A protein surface that mixes exposed hydrocarbon with charged side chains poses two problems at once: a binder must cover the nonpolar parts closely, yet leave each charge either solvated or paired. The target here, a YheC/YheD family protein from Paenibacillus, presented such a surface along a helix and its neighboring loops.

Target sequence: MLTQAGEPFDIRVLMQKNDRGRWAMTGMAARIGTPDSITSNLHGGGRAVSVLPFLKREYDPERAERLMEQLHAYSERIPPLLEARHGRLMEVGLDYGIDREARMWLLEVNSKPGRTVFRQTGEREAAVKSVENPILYARYVLGRHLRRVSP

The starting design was a 93-residue minibinder: DDDDDDDLFDGFAIFLWVTKIKDDDGRPVTRIEFELIISDDDDDDDDDAYYFSLSLEEDLDPEEFEHFQRLFTREFGGASDRIRIFIKFSSRQ

Co-folded model of the target and the binder:
Amino acid sequence: MLTQAGEPFDIRVLMQKNDRGRWAMTGMAARIGTPDSITSNLHGGGRAVSVLPFLKREYDPERAERLMEQLHAYSERIPPLLEARHGRLMEVGLDYGIDREARMWLLEVNSKPGRTVFRQTGEREAAVKSVENPILYARYVLGRHLRRVSP
Amino acid sequence: DDDDDDDLFDGFAIFLWVTKIKDDDGRPVTRIEFELIISDDDDDDDDDAYYFSLSLEEDLDPEEFEHFQRLFTREFGGASDRIRIFIKFSSRQ
């Protein structure tokens, strides 16, 4: 949706299964597009910033904290629901919009989410984990399957 | 004999494409395209059969790629006849 300055933005949450096969939040970022952009995608010249400081700036501290709680709560609930309908998933990118009344909307679900956003926010642990978790989850799945079919 | 289809389902394939490229500033980066495919009977819906694929595509700077190599080698570097690993290296276009 739009910032106070009229820039399109969304909140990207990266949810990934970890080395135990459980959904966990790897990270989140506010993605801000240019005024001419239809999307907030970084490839189109956009930028990414940390979510909580961004929300405090665009709303107020109380609303920002409530929105953070909603981001966590929704992001924990959505991936299992997607799996129930679409089969096994390893990761999803959840793109949330927030309107001027601080109401949250799920705008898009991406099965191949990009990870460059965490380099731009400076969230190094999220950036590293975003590449590690797919590999660790792949190892987890492989290990479980080998045990099932091993005589 | 006639059981060629059974040989096609060893269950596991790991693909890793590694491509040396440059970013928009001319700096070297490595594009990885990782894919794990577990291919059982897609028609079988019981407990021991499932189809699963996952993929990762990312452009890594040299330090990130070194970390990825250590991780990949640690997790998949052990040889196994039950795991087929395909690695392809390419230079920039």

Every structure and outcome below was computed from predicted complexes, not measured. Each mutant was made from, and compared with, the incumbent, the best design up to that point. Residues numbered 88 or higher are the target's; the lower numbers cited are the binder's.

## Mutant 1: positions 49, 50 and 57

The first mutant combined A49L and Y50L, in a loop, with E57N in strand 3. Ala49 had no stable contact, while Tyr50 grazed the target's Arg88 and Glu57 grazed Arg115. The predicted effect on binding was unfavorable. Only Leu49 now brushed the target, at Arg88. Elsewhere Asp61 gained a salt bridge to Arg119, but several polar contacts disappeared, so the cost may have been indirect.

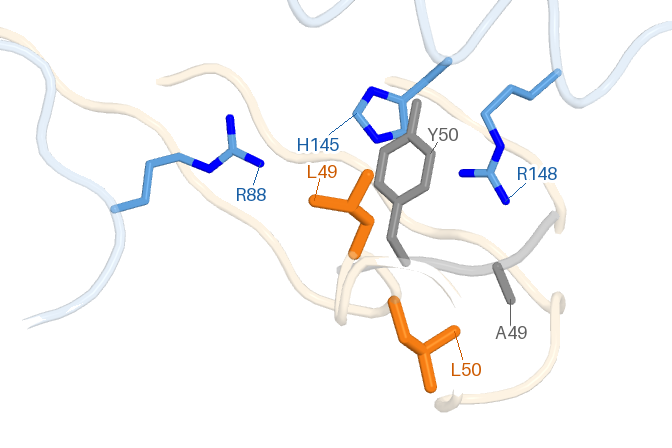
Y50L and A49L near Arg88, with the old binder laid onto the new pose; old side chains are gray, new ones orange and target residues blue. Each close-up shows one of several predicted models, with close polar atoms joined by dashes; the discussion ignores those that don't recur across predictions.

## Mutant 2: positions 71 and 76

L71Y and F76W enlarged two residues of helix 2. Leu71 had rested on Glu132 and Ile135, and Phe76 on Ile135, Ala138, Arg139 and Leu142. With these mutations in place, the target was predicted to be engaged far worse. No reliable complex emerged, perhaps because the helix lacked room for larger rings.

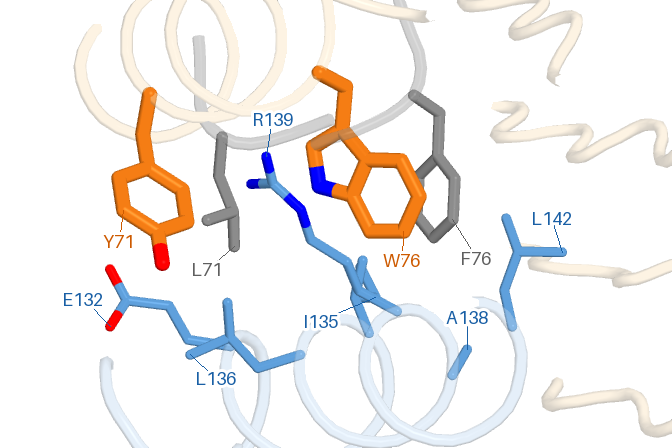
F76W and L71Y beside Glu132, Ile135, Ala138 and Leu142.

## Mutant 3: positions 64 and 75

E64D shortened a helix 2 glutamate paired with Arg119, and E75F replaced another lying against Leu136 and Arg139. Were the binder to take on both, the expected result would be a loss of binding. Its placement became uncertain. Aspartate's shorter reach, or the removal of an acid near Arg139, could have been responsible.

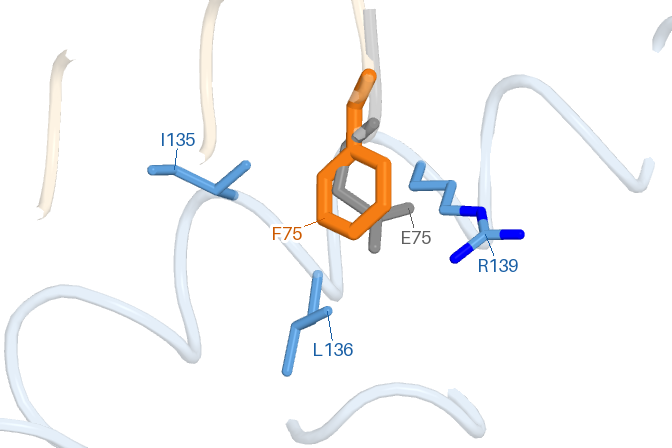
E75F beside Ile135, Leu136 and Arg139.

## Mutant 4: positions 58 and 82

E58Y and R82W introduced aromatics. In strand 3, Glu58 had touched Arg115 and paired with Arg119; the loop residue Arg82 had lain against Leu146, hydrogen bonding to its backbone and to Ser150. The mutations yielded a binder predicted to grip about as firmly as the incumbent, which was retained. Tyr58 covered Arg115, Val131 and Pro134 and hydrogen bonded to the Val131 backbone, while Trp82 found no lasting partner. New packing apparently offset the lost polar contacts.

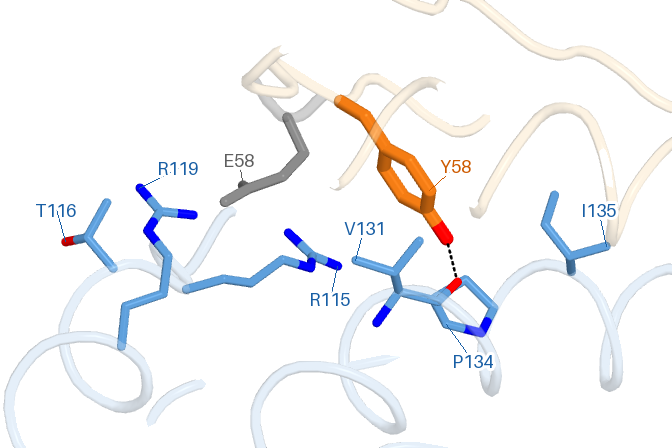
E58Y among Arg115, Arg119, Val131 and Pro134.

## Mutant 5: positions 68 and 82

R82W, again removing the arginine from Leu146 and Ser150, was paired with F68M, at a helix 2 ring resting on Ile135. As for this pair, the binder ended up with weaker predicted binding. The model could not position it confidently. Since mutant 4 had tolerated Trp82, suspicion fell on the flexible methionine, although Tyr58 might have masked a cost there.

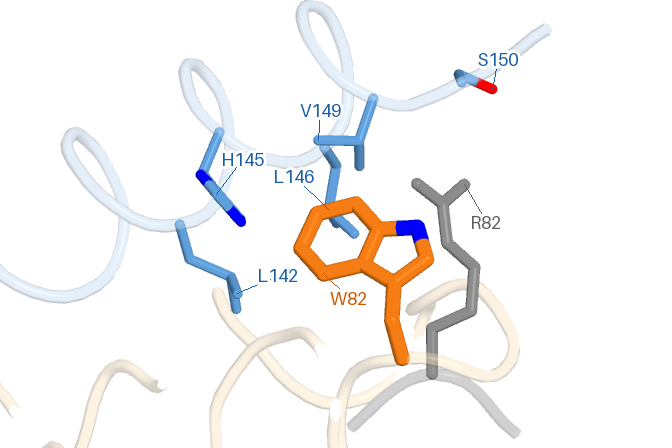
R82W near Leu146 and Ser150, with the mutant laid onto the earlier design's pose.

## Mutant 6: positions 56, 58 and 64

L56I altered a strand 3 leucine touching Arg115, Val131 and Pro134, while E58K and E64S removed two salt bridges to Arg119. The predicted effect was about neutral, and the incumbent stood. The binder shifted: Ile56 kept only Val131, Ser64 skimmed it, and Lys58 lost contact. New packing, including Phe52 against Met90, may have compensated, suggesting that these salt bridges were replaceable.

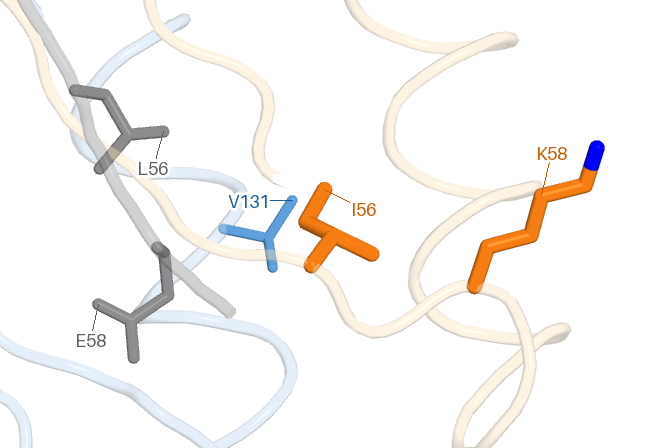
L56I and E58K near Val131, with the old binder laid onto the new pose.

## Mutant 7: positions 56 and 63

L56N put an amide in place of the leucine on Arg115, Val131 and Pro134, and E63D shortened a helix 2 acid paired with Arg124. With both in place, the target was predicted to be engaged about as well as by the incumbent, and neither was kept. In a shifted pose, Asp63 lost its partner but Asn56 hydrogen bonded to Arg115. Position 56 thus seemed to border both polar and nonpolar surface.

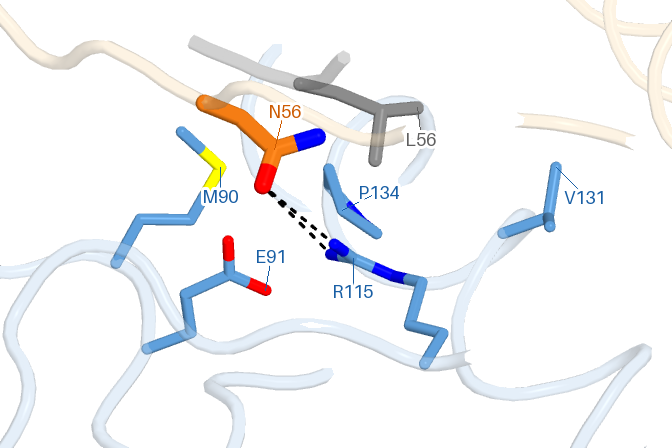
L56N beside Arg115, Val131 and Pro134.

## Mutant 8: positions 38 and 76

I38Y changed a strand 2 residue touching His145, and F76R changed the ring lying on Ile135, Ala138, Arg139 and Leu142. Were the binder to adopt them, the predicted result would be a large loss of binding. No dependable pose was found. Arginine plausibly suited this patch poorly, bringing charge onto hydrocarbon and close to Arg139, though Tyr38 may have contributed.

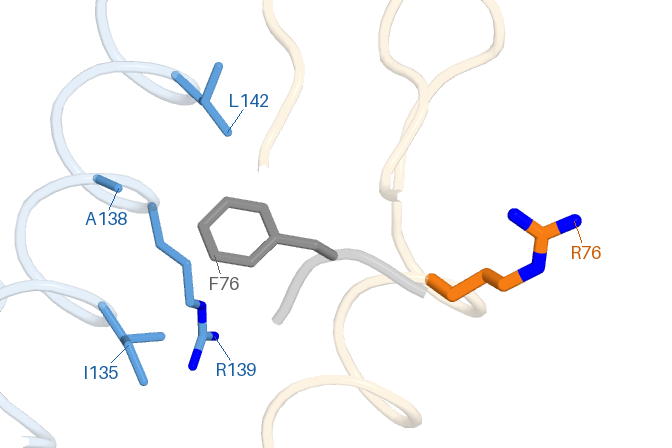
F76R beside Ile135, Ala138, Arg139 and Leu142.

## Mutant 9: positions 54 and 82

L54I moved the branch point of a strand 3 side chain touching Met90, Tyr137 and Ala138. R82Y replaced the arginine bonded to Leu146 and Ser150. Together they yielded a binder predicted to grip far more firmly, and it became the incumbent. Ile54 kept the leucine's partners and added Val141, while Tyr82 lay against Leu146 without the hydrogen bonds. Beta-branched residues favor strands, and isoleucine may have fitted this nonpolar surface more fully, but neither mutation was tested alone.

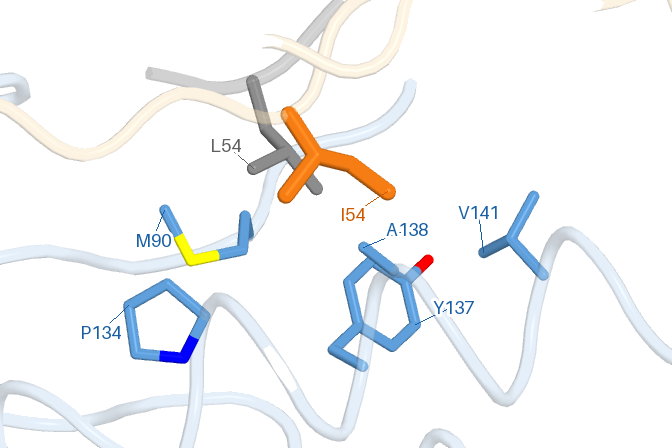
L54I among Met90, Tyr137, Ala138 and Val141.

## Mutant 10: positions 12 and 83

F12H and I83L changed two loop residues. Phe12 had covered Val141, Leu142 and His145, and Ile83 had touched Leu142. As for these mutations, the binder was predicted to end up binding worse. Leu83 preserved its contact, but His12 no longer reached Val141. The smaller, more polar ring was probably a poorer cover for these aliphatic side chains.

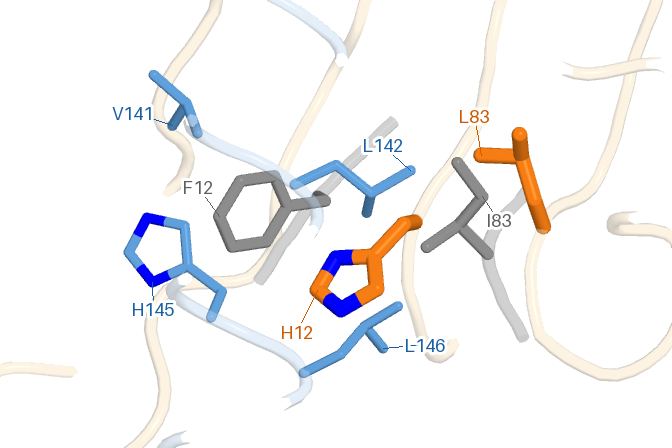
F12H and I83L near Val141, Leu142 and His145.

## Mutant 11: positions 47, 60 and 82

D47P changed a loop residue with no stable contact, L60F a strand 3 residue grazing Arg119 and Val131, and Y82W the ring on Leu146. The predicted effect was strongly unfavorable. Pro47 remained unengaged, Phe60 brushed Arg119, and Trp82 still met Leu146. Such modest contact changes did not explain the loss.

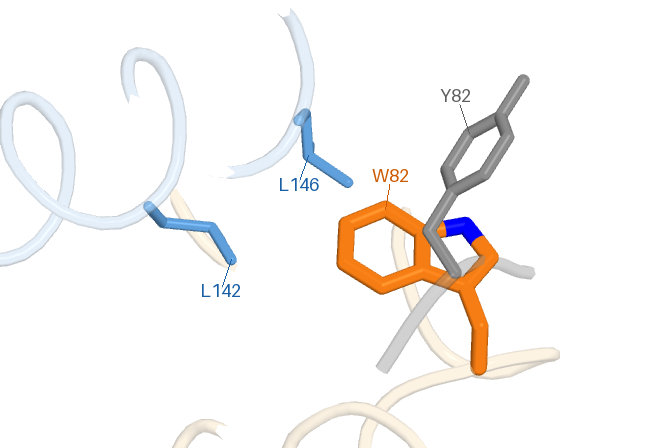
Y82W beside Leu142 and Leu146.

## Mutant 12: positions 9 and 56

F9Y added a hydroxyl to a loop residue lacking a steady partner, and L56W enlarged the leucine now on Val131, Pro134 and Ile135. With both in place, the target was predicted to be engaged worse. Tyr9 stayed unengaged, whereas Trp56 kept all the leucine's partners and added Met90. Wider contact need not mean better fit; the indole may have been too bulky.

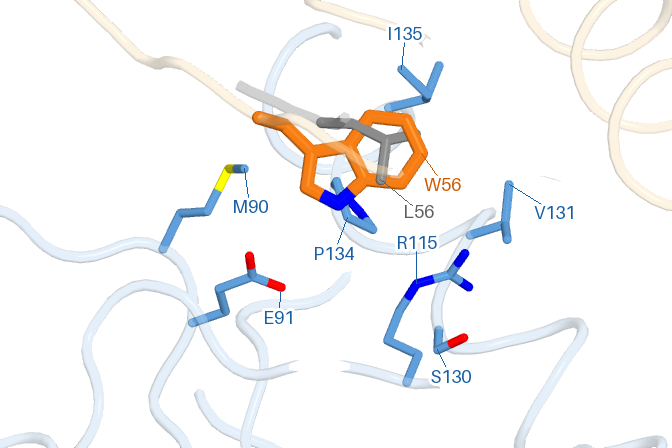
L56W among Met90, Val131, Pro134 and Ile135.

## Mutant 13: positions 12 and 76

F12H and F76K removed two phenyl rings, the first from Val141, Leu142 and His145, the second from Ala138, Arg139 and Leu142. Were the binder to take on both, the expected result would be a severe loss of binding. The complex could not be modelled with confidence. F12H had accompanied a milder loss in mutant 10, which pointed to Lys76, another positive charge facing a largely nonpolar patch.

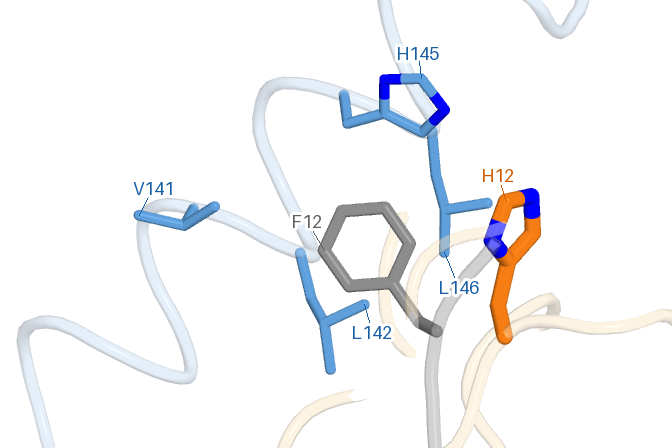
F12H near Val141, Leu142 and His145.

## Mutant 14: positions 56 and 79

L56E placed an acid where leucine had met Val131, Pro134 and Ile135, and A79L extended a helix 2 residue that grazed Leu142. They yielded a binder predicted to grip far less firmly. Leu79 reached Arg139. Glu56 formed a salt bridge with Arg115, but gave up the nonpolar contacts and approached the target's Glu91. Repulsion and lost packing probably outweighed the new ion pair.

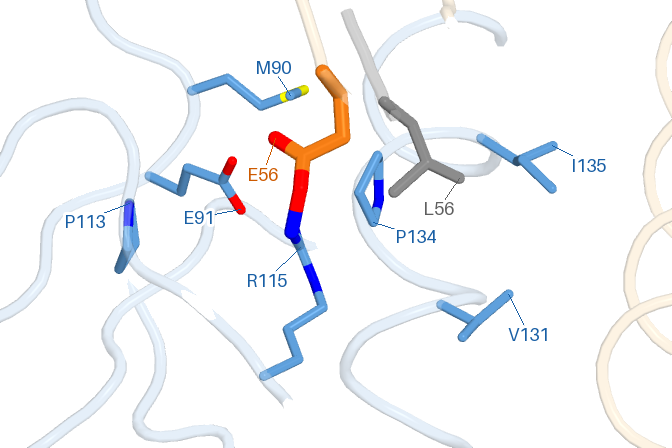
L56E beside Glu91, Arg115, Val131 and Pro134.

## Mutant 15: positions 39, 40 and 79

A79L, at the alanine skimming Leu142, now accompanied S39P and D40Q. Ser39, in strand 2, had no stable contact, and the adjoining loop's Asp40 paired with Arg148. As for this combination, the binder ended up with better predicted binding and became the incumbent. Leu79 again lay along Arg139, while neither Pro39 nor Gln40 held the target. Elsewhere, Leu8 gained Leu146 and a backbone hydrogen bond with His145, and Phe9 gained Leu142. These additions may have outweighed the lost salt bridge, though no single mutation could be credited.

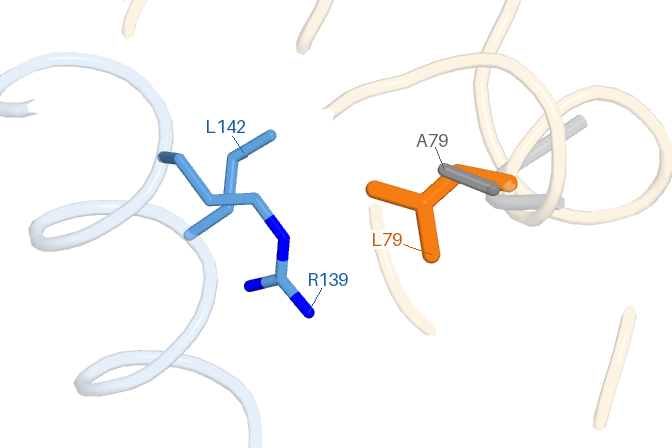
A79L beside Arg139 and Leu142.

## Mutant 16: positions 52, 53 and 56

F52I, S53L and L56W all lay in strand 3. Phe52 had rested on Arg88, Ser53 had no steady partner, and Leu56 had touched Arg115, Val131, Pro134 and Ile135. The predicted effect was unfavorable. Ile52 lost contact, Leu53 met Arg88 and Val141, and Trp56 again exchanged with its neighbors, leaving Arg115 and reaching Met90. The binder shifted, breaking the recent contacts of Leu8 and Phe9, so added bulk here may have cost packing farther along the site.

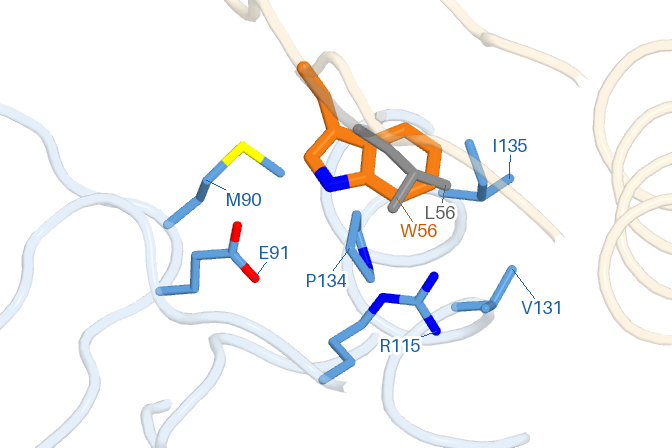
L56W among Met90, Arg115, Val131, Pro134 and Ile135.

## Mutant 17: positions 56, 60 and 76

L56A trimmed the leucine on Arg115, Val131, Pro134 and Ile135; L60F enlarged the one grazing Arg119 and Val131; and F76M replaced the ring on Ile135, Arg139 and Leu142. With these in place, the target was predicted to be engaged worse. Ala56 retained only Arg115, Phe60 met Val128 and Val131, and Met76 traded Leu142 for Ala138. The pose moved and Leu8 lost its hold. The new packing apparently did not repay these losses.

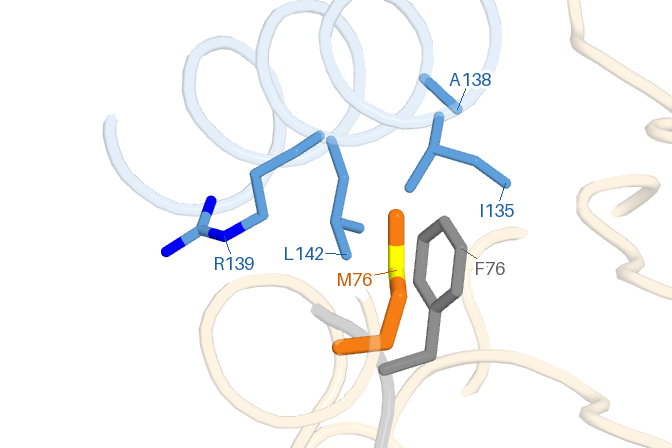
F76M beside Ile135, Ala138, Arg139 and Leu142.

## What the target asked of a binder

The best design was mutant 15, which carried S39P, D40Q, L54I, A79L and R82Y. It had a confidently modelled interface and far better predicted binding than the starting design.

Final sequence: DDDDDDDLFDGFAIFLWVTKIKDDDGRPVTRIEFELIIPQDDDDDDDDAYYFSISLEEDLDPEEFEHFQRLFTREFGGLSDYIRIFIKFSSRQ

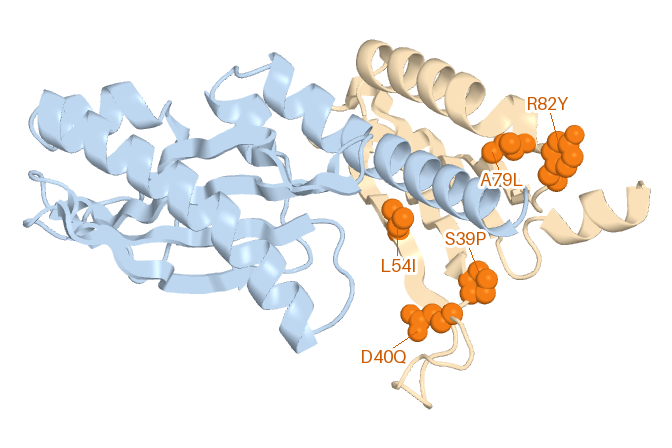
The whole final complex, with the target pale blue, the binder pale orange and side chains differing from the start as orange spheres.

The predictions favored close nonpolar coverage of the target helix from Val131 to Leu146. The binder's strands supplied Phe34, Leu36 and Ile38, with isoleucine at 54 bridging Met90 and Val141 and a medium-sized leucine at 56. Helix 2 supplied Phe68, Leu71 and Phe76 around Ile135, and Leu79 along Arg139. Leu8, Phe9 and Phe12 covered the end near Leu142, His145 and Leu146. Tyr82 arrived with the largest gain but had no steady contact in the final model.

Polar residues belonged at the margins, where Glu58 and Glu64 paired with Arg119 and His67 hydrogen bonded to Glu132, although several salt bridges appeared expendable. Because mutations always came in groups, the warnings remained inferences. The predictions disfavored replacing Phe76, particularly with a positive charge, putting histidine at 12, and giving position 56 either a bulky tryptophan or an acid that would approach the target's Glu91.